User: The target here is a DUF2845 domain-containing protein from Xanthomonadales, and the binder is a nanobody. I'd like to learn what makes the binder better, one change at a time.
Target sequence: MIRILPILLLTSLAMTANAQDPAAADTFEREALKALKAAHAAKKSVVIHIGGQTVAGGIKAIGPDSIIISNREHATIIVRRERIDAIEAD
Starting nanobody: QVQLVESGGGLVQAGGSLRLSCAASGITVSFPEMAWYRQDPGKQRALVARIISSRDIKYDDSVKGRFTISRDNAKNTVHLQMNSLKPEDTAVYYCNAFDFDSRKDYWGQGTQVTVSS

Predicted structure:
Amino acid sequence: MIRILPILLLTSLAMTANAQDPAAADTFEREALKALKAAHAAKKSVVIHIGGQTVAGGIKAIGPDSIIISNREHATIIVRRERIDAIEAD
Amino acid sequence: QVQLVESGGGLVQAGGSLRLSCAASGITVSFPEMAWYRQDPGKQRALVARIISSRDIKYDDSVKGRFTISRDNAKNTVHLQMNSLKPEDTAVYYCNAFDFDSRKDYWGQGTQVTVSS
């Protein structure tokens, strides 16, 4: 009876050891949103990195799950916030 | 009202250098796209270099390694350092600013660059 509890604890530890860190993901999204809001308010351009590509331009809107960017080539570029790898705001 | 004022053009011998400057005022965004275009007689303007930020710069292949676009600390002045000039660099050079919000282009009056062999 008591020997079954150790197996369940090992399974839980194994899953947490290999899982993505949810706190790190939340931190990135909070800091990214802060940077996007700051750049939007200052009317500064950004460079967004997505899967080895870059998108540069001005922020038109910040939604709950996406942002809208405008540049010379495209009036509207919709970027999923969860797909952003990095943000350069400068 | 938006104004772009170019300076620094002139006559130079091949292998020489020029520094073009463009002062911009009345731009509604802090970091618009700014660029240098050239126009050859009888042709449309062609991109030479453009800058969105210190880390987002594009050059025409013919000027890579010879020309450098930069923005001053004031952020309303853009420069084109033109080194190792060739006769084929002879053209009228125009400063351009593109406002991402209005999607309007603004142009200077142009400055002549002439490279003699």
């Amino acid at each position: 009876m008591i020997r079954i509890l150790p197996i369940l604890l090992l399974t839980s530890l194994a899953m947490t050891a290999n899982a993505q860190d949810p706190a790190a993901a939340d931190t990135f999204e909070r800091e990214a949103l802060k940077a996007l809001k700051a750049a939007h308010a200052a009317k500064k351009s950004v460079v967004i990195h997505i899967g080895g590509q870059t998108v540069a331009g001005g922020i038109k809107a910040i939604g709950p799950d996406s942002i809208i960017i405008s540049n010379r080539e495209h009036a509207t570029i919709i970027v999923r916030r969860e797909r952003i790898d990095a943000i350069e705001a400068d | 009202q938006v104004q772009l004022v170019e300076s620094g053009g002139g006559l130079v011998q091949a292998g020489g250098s020029l520094r073009l400057s463009c002062a911009a005022s009345g731009i509604t965004v802090s970091f618009p796209e700014m660029a240098w275009y050239r126009q050859d007689p009888g042709k449309q303007r062609a991109l030479v270099a453009r800058i969105i930020s210190s880390r987002d710069i594009k050059y025409d292949d013919s000027v890579k390694g010879r020309f450098t676009i930069s923005r001053d600390n004031a952020k309303n002045t853009v420069h084109l350092q033109m080194n190792s000039l060739k006769p084929e660099d002879t053209a009228v050079y125009y400063c351009n600013a593109f406002d991402f919000d209005s999607r309007k282009d603004y142009w200077g009056q142009g400055t002549q660059v002439t490279v003699s062999s």
How does the starting design sit?

Expert: First, a caution: nothing discussed here has been made or tested, so structures and binding effects alike are computed predictions. Numbering simply runs along each chain.

In the model, all three binder loops touch the target. In CDR1, Glu33 forms a salt bridge with target Arg72. In CDR2, Ile52 and Asp56 rest against target Ala56, and Arg55 lies on target Glu88. CDR3 does the most. Asn96, Phe98 and Asp105 all meet target Arg72, while Phe100 covers target Gly57, Gly58 and Asn71. Asp101 pairs with target Lys60, and Arg103 hydrogen-bonds around target Ser70, Asn71 and Arg72.

User: Take phenylalanine 98 to asparagine, in CDR3. How does the binder compare with the parent in its binding to the target?

Expert: It is predicted to bind far worse than the parent, so the starting design stays. Phe98 lies against target Arg72, and the model cannot place Asn98 there with any confidence. Probably the small polar side chain can't replace the broad aromatic surface that covers the arginine.

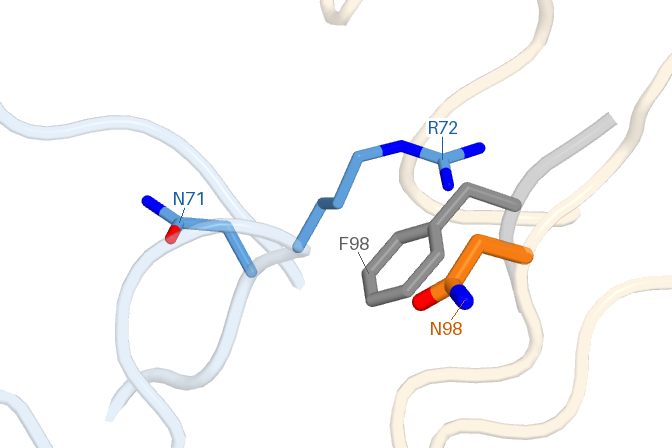
Phenylalanine 98 to asparagine, near target Asn71 and Arg72; the old side chain is gray, the new one orange and the target's residues blue. These views use one predicted model apiece and draw its polar contacts as dashes; the discussion ignores those that don't recur across predictions.

User: Next, serine 53 to methionine, in CDR2. Is that an upgrade over the parent for binding?

Expert: Yes, it's a predicted upgrade, and it becomes the new parent. Ser53 only grazes target Val47 and Asp90. Met53 reaches across target Ser45, Val46, Val47, Glu88, Ala89 and Asp90. The likely reason is that a longer, nonpolar side chain buries more surface on this partly greasy patch. Elsewhere, Asp101 trades its salt bridge with target Lys60 for one with target Lys43.

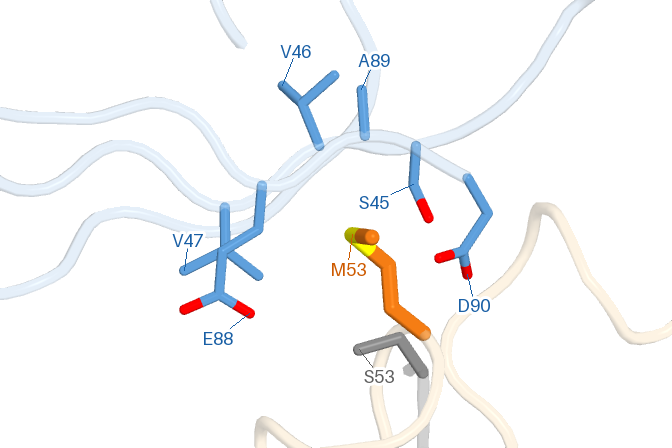
Serine 53 to methionine, with target Ser45, Val46, Val47, Glu88, Ala89 and Asp90.

User: Now phenylalanine 31 to tyrosine, in CDR1. Is the effect on affinity positive, negative, or null?

Expert: Positive, by prediction, and the change is kept. Phe31 sits on target Lys43, Lys44 and Gly58, and its backbone hydrogen-bonds to target Ser45. Tyr31 loses that hydrogen bond but keeps the three packing contacts and adds packing on Ser45. The gain may come from this slightly wider contact, since the aromatic ring is retained.

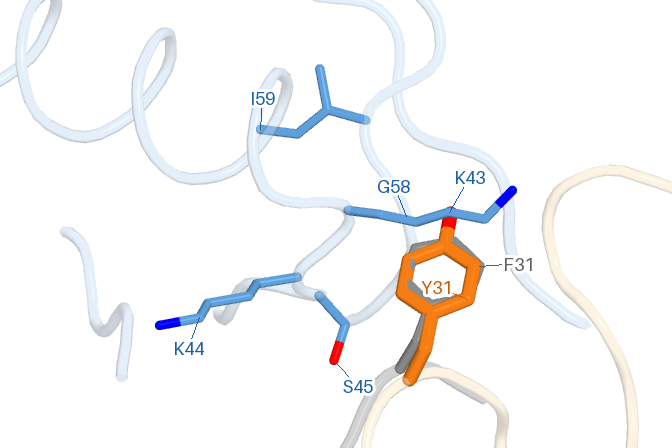
Phenylalanine 31 to tyrosine, with target Lys43, Lys44, Ser45, Gly58 and Ile59.

User: Back to position 98, with phenylalanine to glutamine. What happens to predicted affinity?

Expert: Predicted affinity falls sharply, and the parent stands. Glutamine is longer than asparagine, yet the model still finds no reliable position for it, and Phe98's contact with target Arg72 disappears. Extra length alone doesn't seem to make up for losing the aromatic ring.

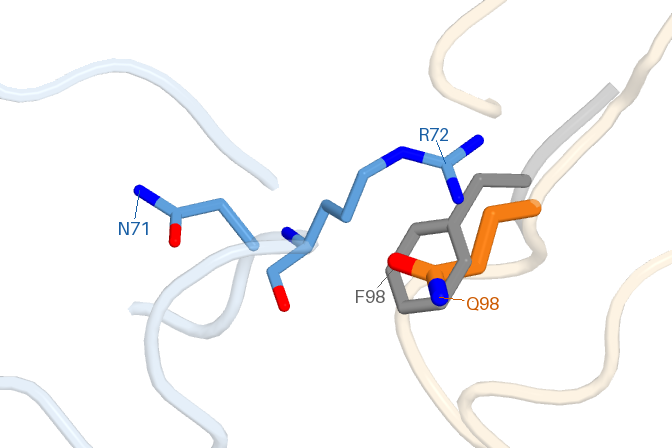
Phenylalanine 98 to glutamine, near target Asn71 and Arg72.

User: What happens to binding if we go with phenylalanine 100 to leucine, also in CDR3?

Expert: It gets much weaker, by prediction, so the change is dropped. Phe100 spans target Ser45, Gly57, Gly58 and Asn71, and its backbone hydrogen-bonds to target Ser70. Leu100 keeps only Gly57 and Asn71. Binder Arg55 gains a salt bridge with target Glu88, and Asp101 regains one with target Lys60, but neither rescues the design. Leucine is greasy too, so the missing ingredient is probably the breadth of the ring.

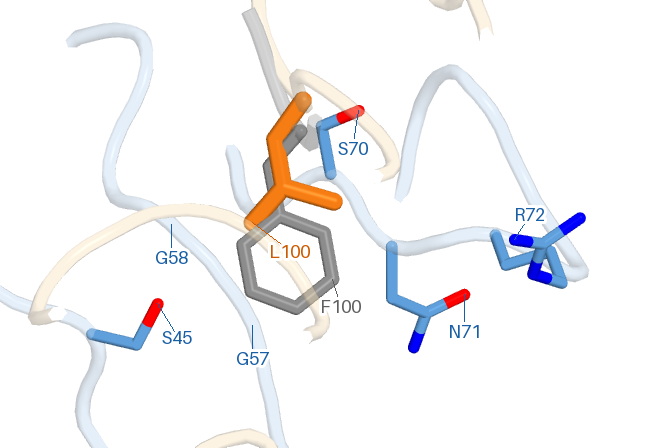
Phenylalanine 100 to leucine, with target Ser45, Gly57, Gly58, Ser70, Asn71 and Arg72.

User: Consider aspartate 105 to glutamate, near the end of CDR3. Harmful or helpful to the complex?

Expert: Neither; it's predicted to be roughly neutral, and the parent is unchanged. Asp105 makes a salt bridge with target Arg72. Glu105 keeps it and also lies against the arginine. The two carry the same charge, which likely explains why so little shifts.

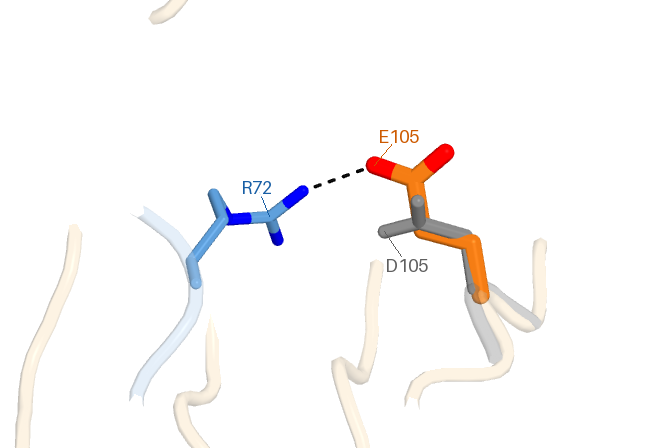
Aspartate 105 to glutamate, with target Arg72.

User: Then phenylalanine 100 to proline. How does the binder compare with the parent?

Expert: It is expected to bind far worse than the parent, which stays in place. Pro100 retains the backbone hydrogen bond to target Ser70 and touches Ser70 and Gly58, but gives up target Ser45, Gly57 and Asn71. So keeping that hydrogen bond isn't enough. As with leucine, the loss of broad aromatic coverage is the probable cause.

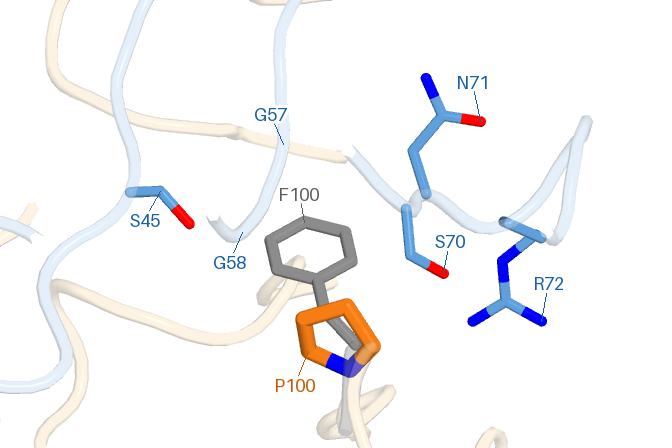
Phenylalanine 100 to proline, with target Ser45, Gly57, Gly58, Ser70, Asn71 and Arg72.

User: What about proline 32 to alanine, in CDR1? Is it an upgrade over the parent?

Expert: Yes, it's an upgrade in the predictions, and it is carried forward. Pro32 has no steady contact with the target, and Ala32 merely grazes target Ser45. The visible differences are next door. Binder Ser30 now hydrogen-bonds to the backbone of target Lys43, packs on Lys44 and pairs backbone to backbone with Ser45. In exchange, Tyr31 loses Lys44 and Ser45, and Met53 loses Ser45. The benefit therefore looks indirect, perhaps through how CDR1 settles.

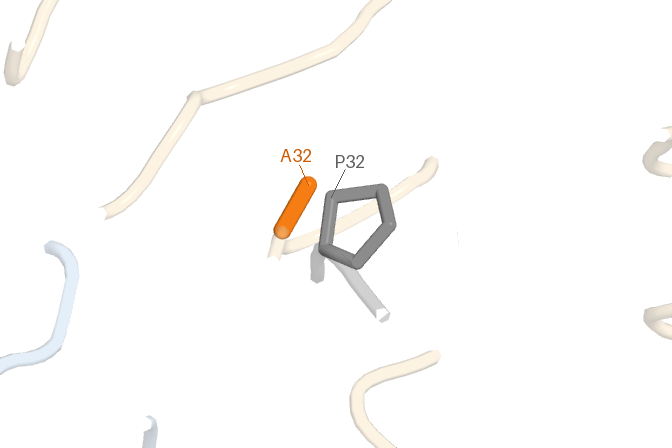
Proline 32 to alanine, a position with no target residue close enough to be drawn.

User: Aspartate 56 to leucine, in CDR2: is the effect on affinity positive, negative, or null?

Expert: Negative, and by a wide margin in the predictions, so the parent holds. Asp56 rests on target Ala56, whereas Leu56 moves to target Val47. Meanwhile, binder Ser54 loses both its backbone and side-chain hydrogen bonds to target Asp90. Those losses may contribute, but Asp56's own modest contact doesn't explain so large a drop.

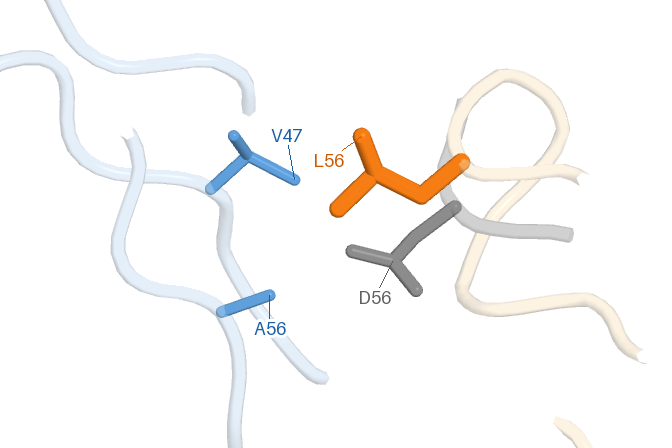
Aspartate 56 to leucine, with target Val47 and Ala56.

User: Describe the predicted effect of phenylalanine 98 to isoleucine.

Expert: Predicted affinity falls a long way, and the change is not kept. Isoleucine is nonpolar, unlike asparagine and glutamine, but the model can't settle its position either. Being greasy is apparently not sufficient; a flat aromatic ring seems to suit target Arg72 better.

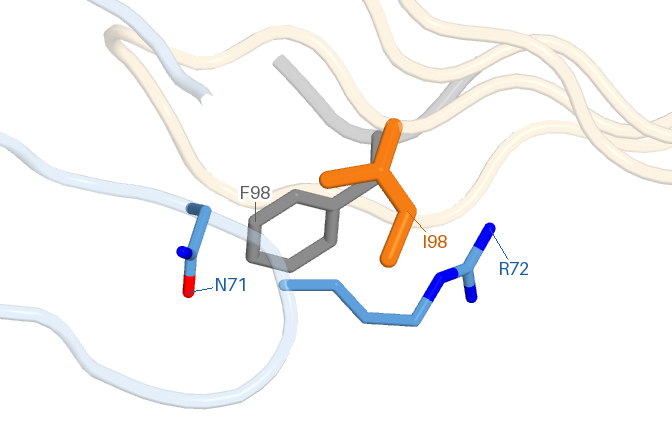
Phenylalanine 98 to isoleucine, near target Asn71 and Arg72.

User: What happens to binding if we go with two changes together, serine 54 to threonine and phenylalanine 98 to leucine?

Expert: Binding gets much weaker, by prediction, and the parent remains. Thr54 preserves both hydrogen bonds to target Asp90, and Leu98 still touches target Arg72. Binder Arg103 loses its hydrogen bond to target Ser70, though Phe100's backbone gains one to target Lys60. These contacts don't clearly account for the size of the drop. Other replacements of Phe98 also fare badly, which casts suspicion on Leu98, but the pair can't be separated here.

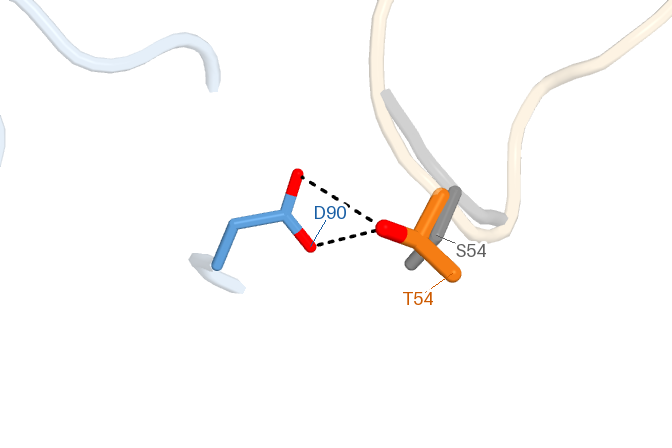
Serine 54 to threonine, from the paired change, with target Asp90.

User: Another pair: tyrosine 31 back to phenylalanine, plus aspartate 105 to glutamate. Harmful or helpful?

Expert: Helpful, according to the predictions, and both changes enter the new parent. Phe31 gives up Tyr31's hydrogen bond to the backbone of target Ile59, but keeps target Lys43, Gly58 and Ile59 and adds Lys60. Glu105 maintains the salt bridge with target Arg72. The backbones of Phe100 and Asp101 also gain hydrogen bonds to Lys60, a plausible source of the gain. Glutamate 105 alone was neutral in an earlier parent, but phenylalanine 31 isn't tested alone in this one, so the credit stays shared.

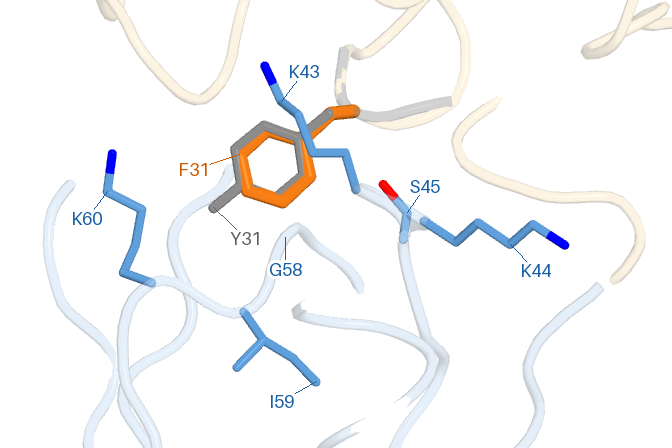
Tyrosine 31 to phenylalanine, from the paired change, with target Lys43, Lys44, Ser45, Gly58, Ile59 and Lys60.

User: Aspartate 101 to tyrosine, in CDR3. How does the binder compare with the parent?

Expert: It is predicted to bind far worse than the parent, so aspartate stays. Asp101 bridges two target lysines, Lys43 and Lys60, and its backbone hydrogen-bonds to Lys60. Tyr101 just brushes Lys60. The likely reason is simple: tyrosine has no negative charge to offer the lysines.

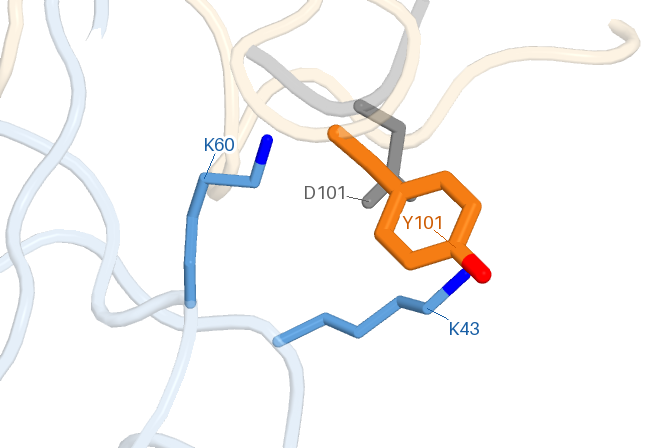
Aspartate 101 to tyrosine, with target Lys43 and Lys60.

User: Would serine 30 to glutamate together with arginine 103 to methionine be an upgrade?

Expert: No, it's a severe downgrade by prediction, and neither change is kept. Glu30 gains a salt bridge with target Lys44 but loses the side-chain hydrogen bond to the backbone of target Lys43. Met103 still packs on target Ser70 and Ala75, but loses Arg103's hydrogen bonds to Ser70 and to the backbone of Asn71, Arg72 and His74. Losing that polar network probably hurts, though the step doesn't isolate either change.

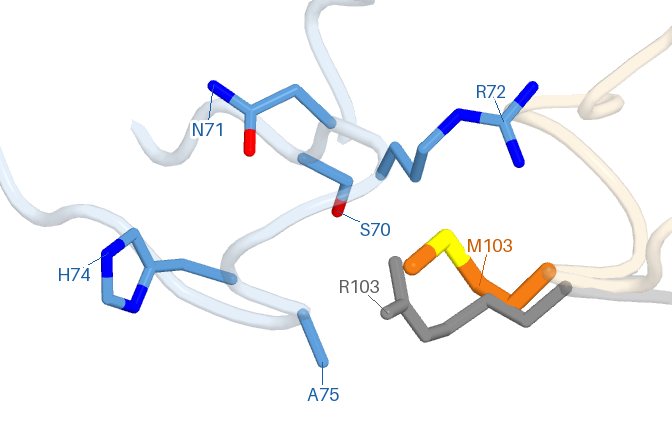
Arginine 103 to methionine, from the paired change, with target Ser70, Asn71, Arg72, His74 and Ala75.

User: Isoleucine 52 to asparagine, in CDR2: positive, negative, or null for affinity?

Expert: Strongly negative, in the predictions, and the parent is retained. Ile52 packs on target Ala56, while Asn52 only skims Ala56 and Ser45. Asp56 also lets go of Ala56, and Phe100 loses its backbone hydrogen bond to target Lys60. A polar side chain is probably a poor match for this small nonpolar spot.

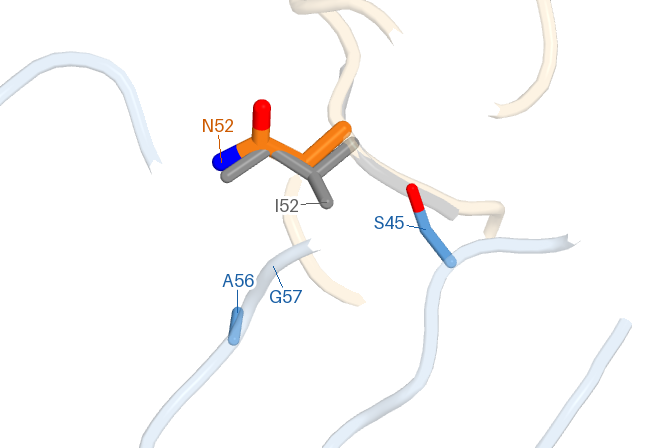
Isoleucine 52 to asparagine, with target Ser45, Ala56 and Gly57.

User: And isoleucine 52 to valine?

Expert: Predicted affinity holds steady, so the parent isn't replaced. Val52 makes only light contact with target Ser45, Ala56 and Gly57, and Phe100 loses its packing on target Gly58. Valine is a little smaller but still nonpolar, which may be why it is tolerated where asparagine is not.

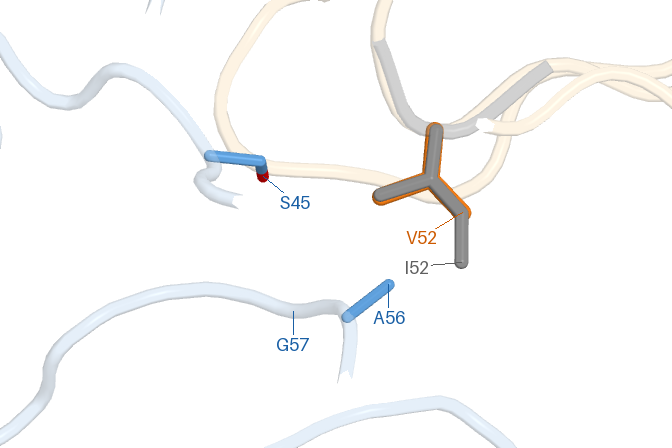
Isoleucine 52 to valine, with target Ser45, Ala56 and Gly57.

User: So where does that leave the best design, and what does this target want from a binder?

Expert: The best design is the parent from the paired change at positions 31 and 105. It differs from the start by alanine 32, methionine 53 and glutamate 105, with position 31 back to phenylalanine, and is predicted to bind far better than the start.
Final nanobody: QVQLVESGGGLVQAGGSLRLSCAASGITVSFAEMAWYRQDPGKQRALVARIIMSRDIKYDDSVKGRFTISRDNAKNTVHLQMNSLKPEDTAVYYCNAFDFDSRKEYWGQGTQVTVSS

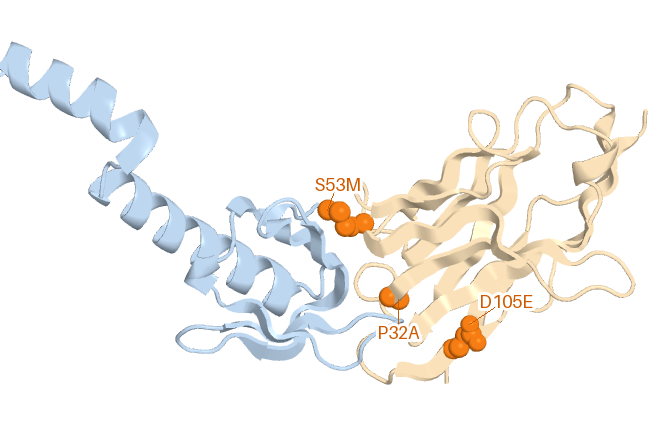
The whole final complex, with the target pale blue, the binder pale orange, and the side chains that differ from the start as orange spheres.

The predictions favor aromatic anchors in CDR3. Phe98 covers target Arg72, and Phe100 covers Gly57, Gly58 and Asn71; every replacement tried at either position comes with a large predicted loss, though leucine 98 was only seen in a pair. They also favor matching the target's positive charges with acids: Asp101 for Lys43 and Lys60, and aspartate or glutamate at 105 for Arg72.

In CDR2, position 52 wants a nonpolar side chain, isoleucine or valine, and position 53 gains from a long, greasy methionine. Asp56 is best left alone, at least rather than made leucine, even though its contacts don't fully say why. In CDR1, position 31 suits an aromatic residue, with no settled choice between phenylalanine and tyrosine, and alanine at 32 helps, apparently through its neighbors.

What to avoid is small or polar stand-ins for the CDR3 aromatics, loss of the charge at 101, and a polar residue at 52. Keeping Arg103 and its hydrogen bonds looks prudent too, but that lesson rests on a paired change and is less certain.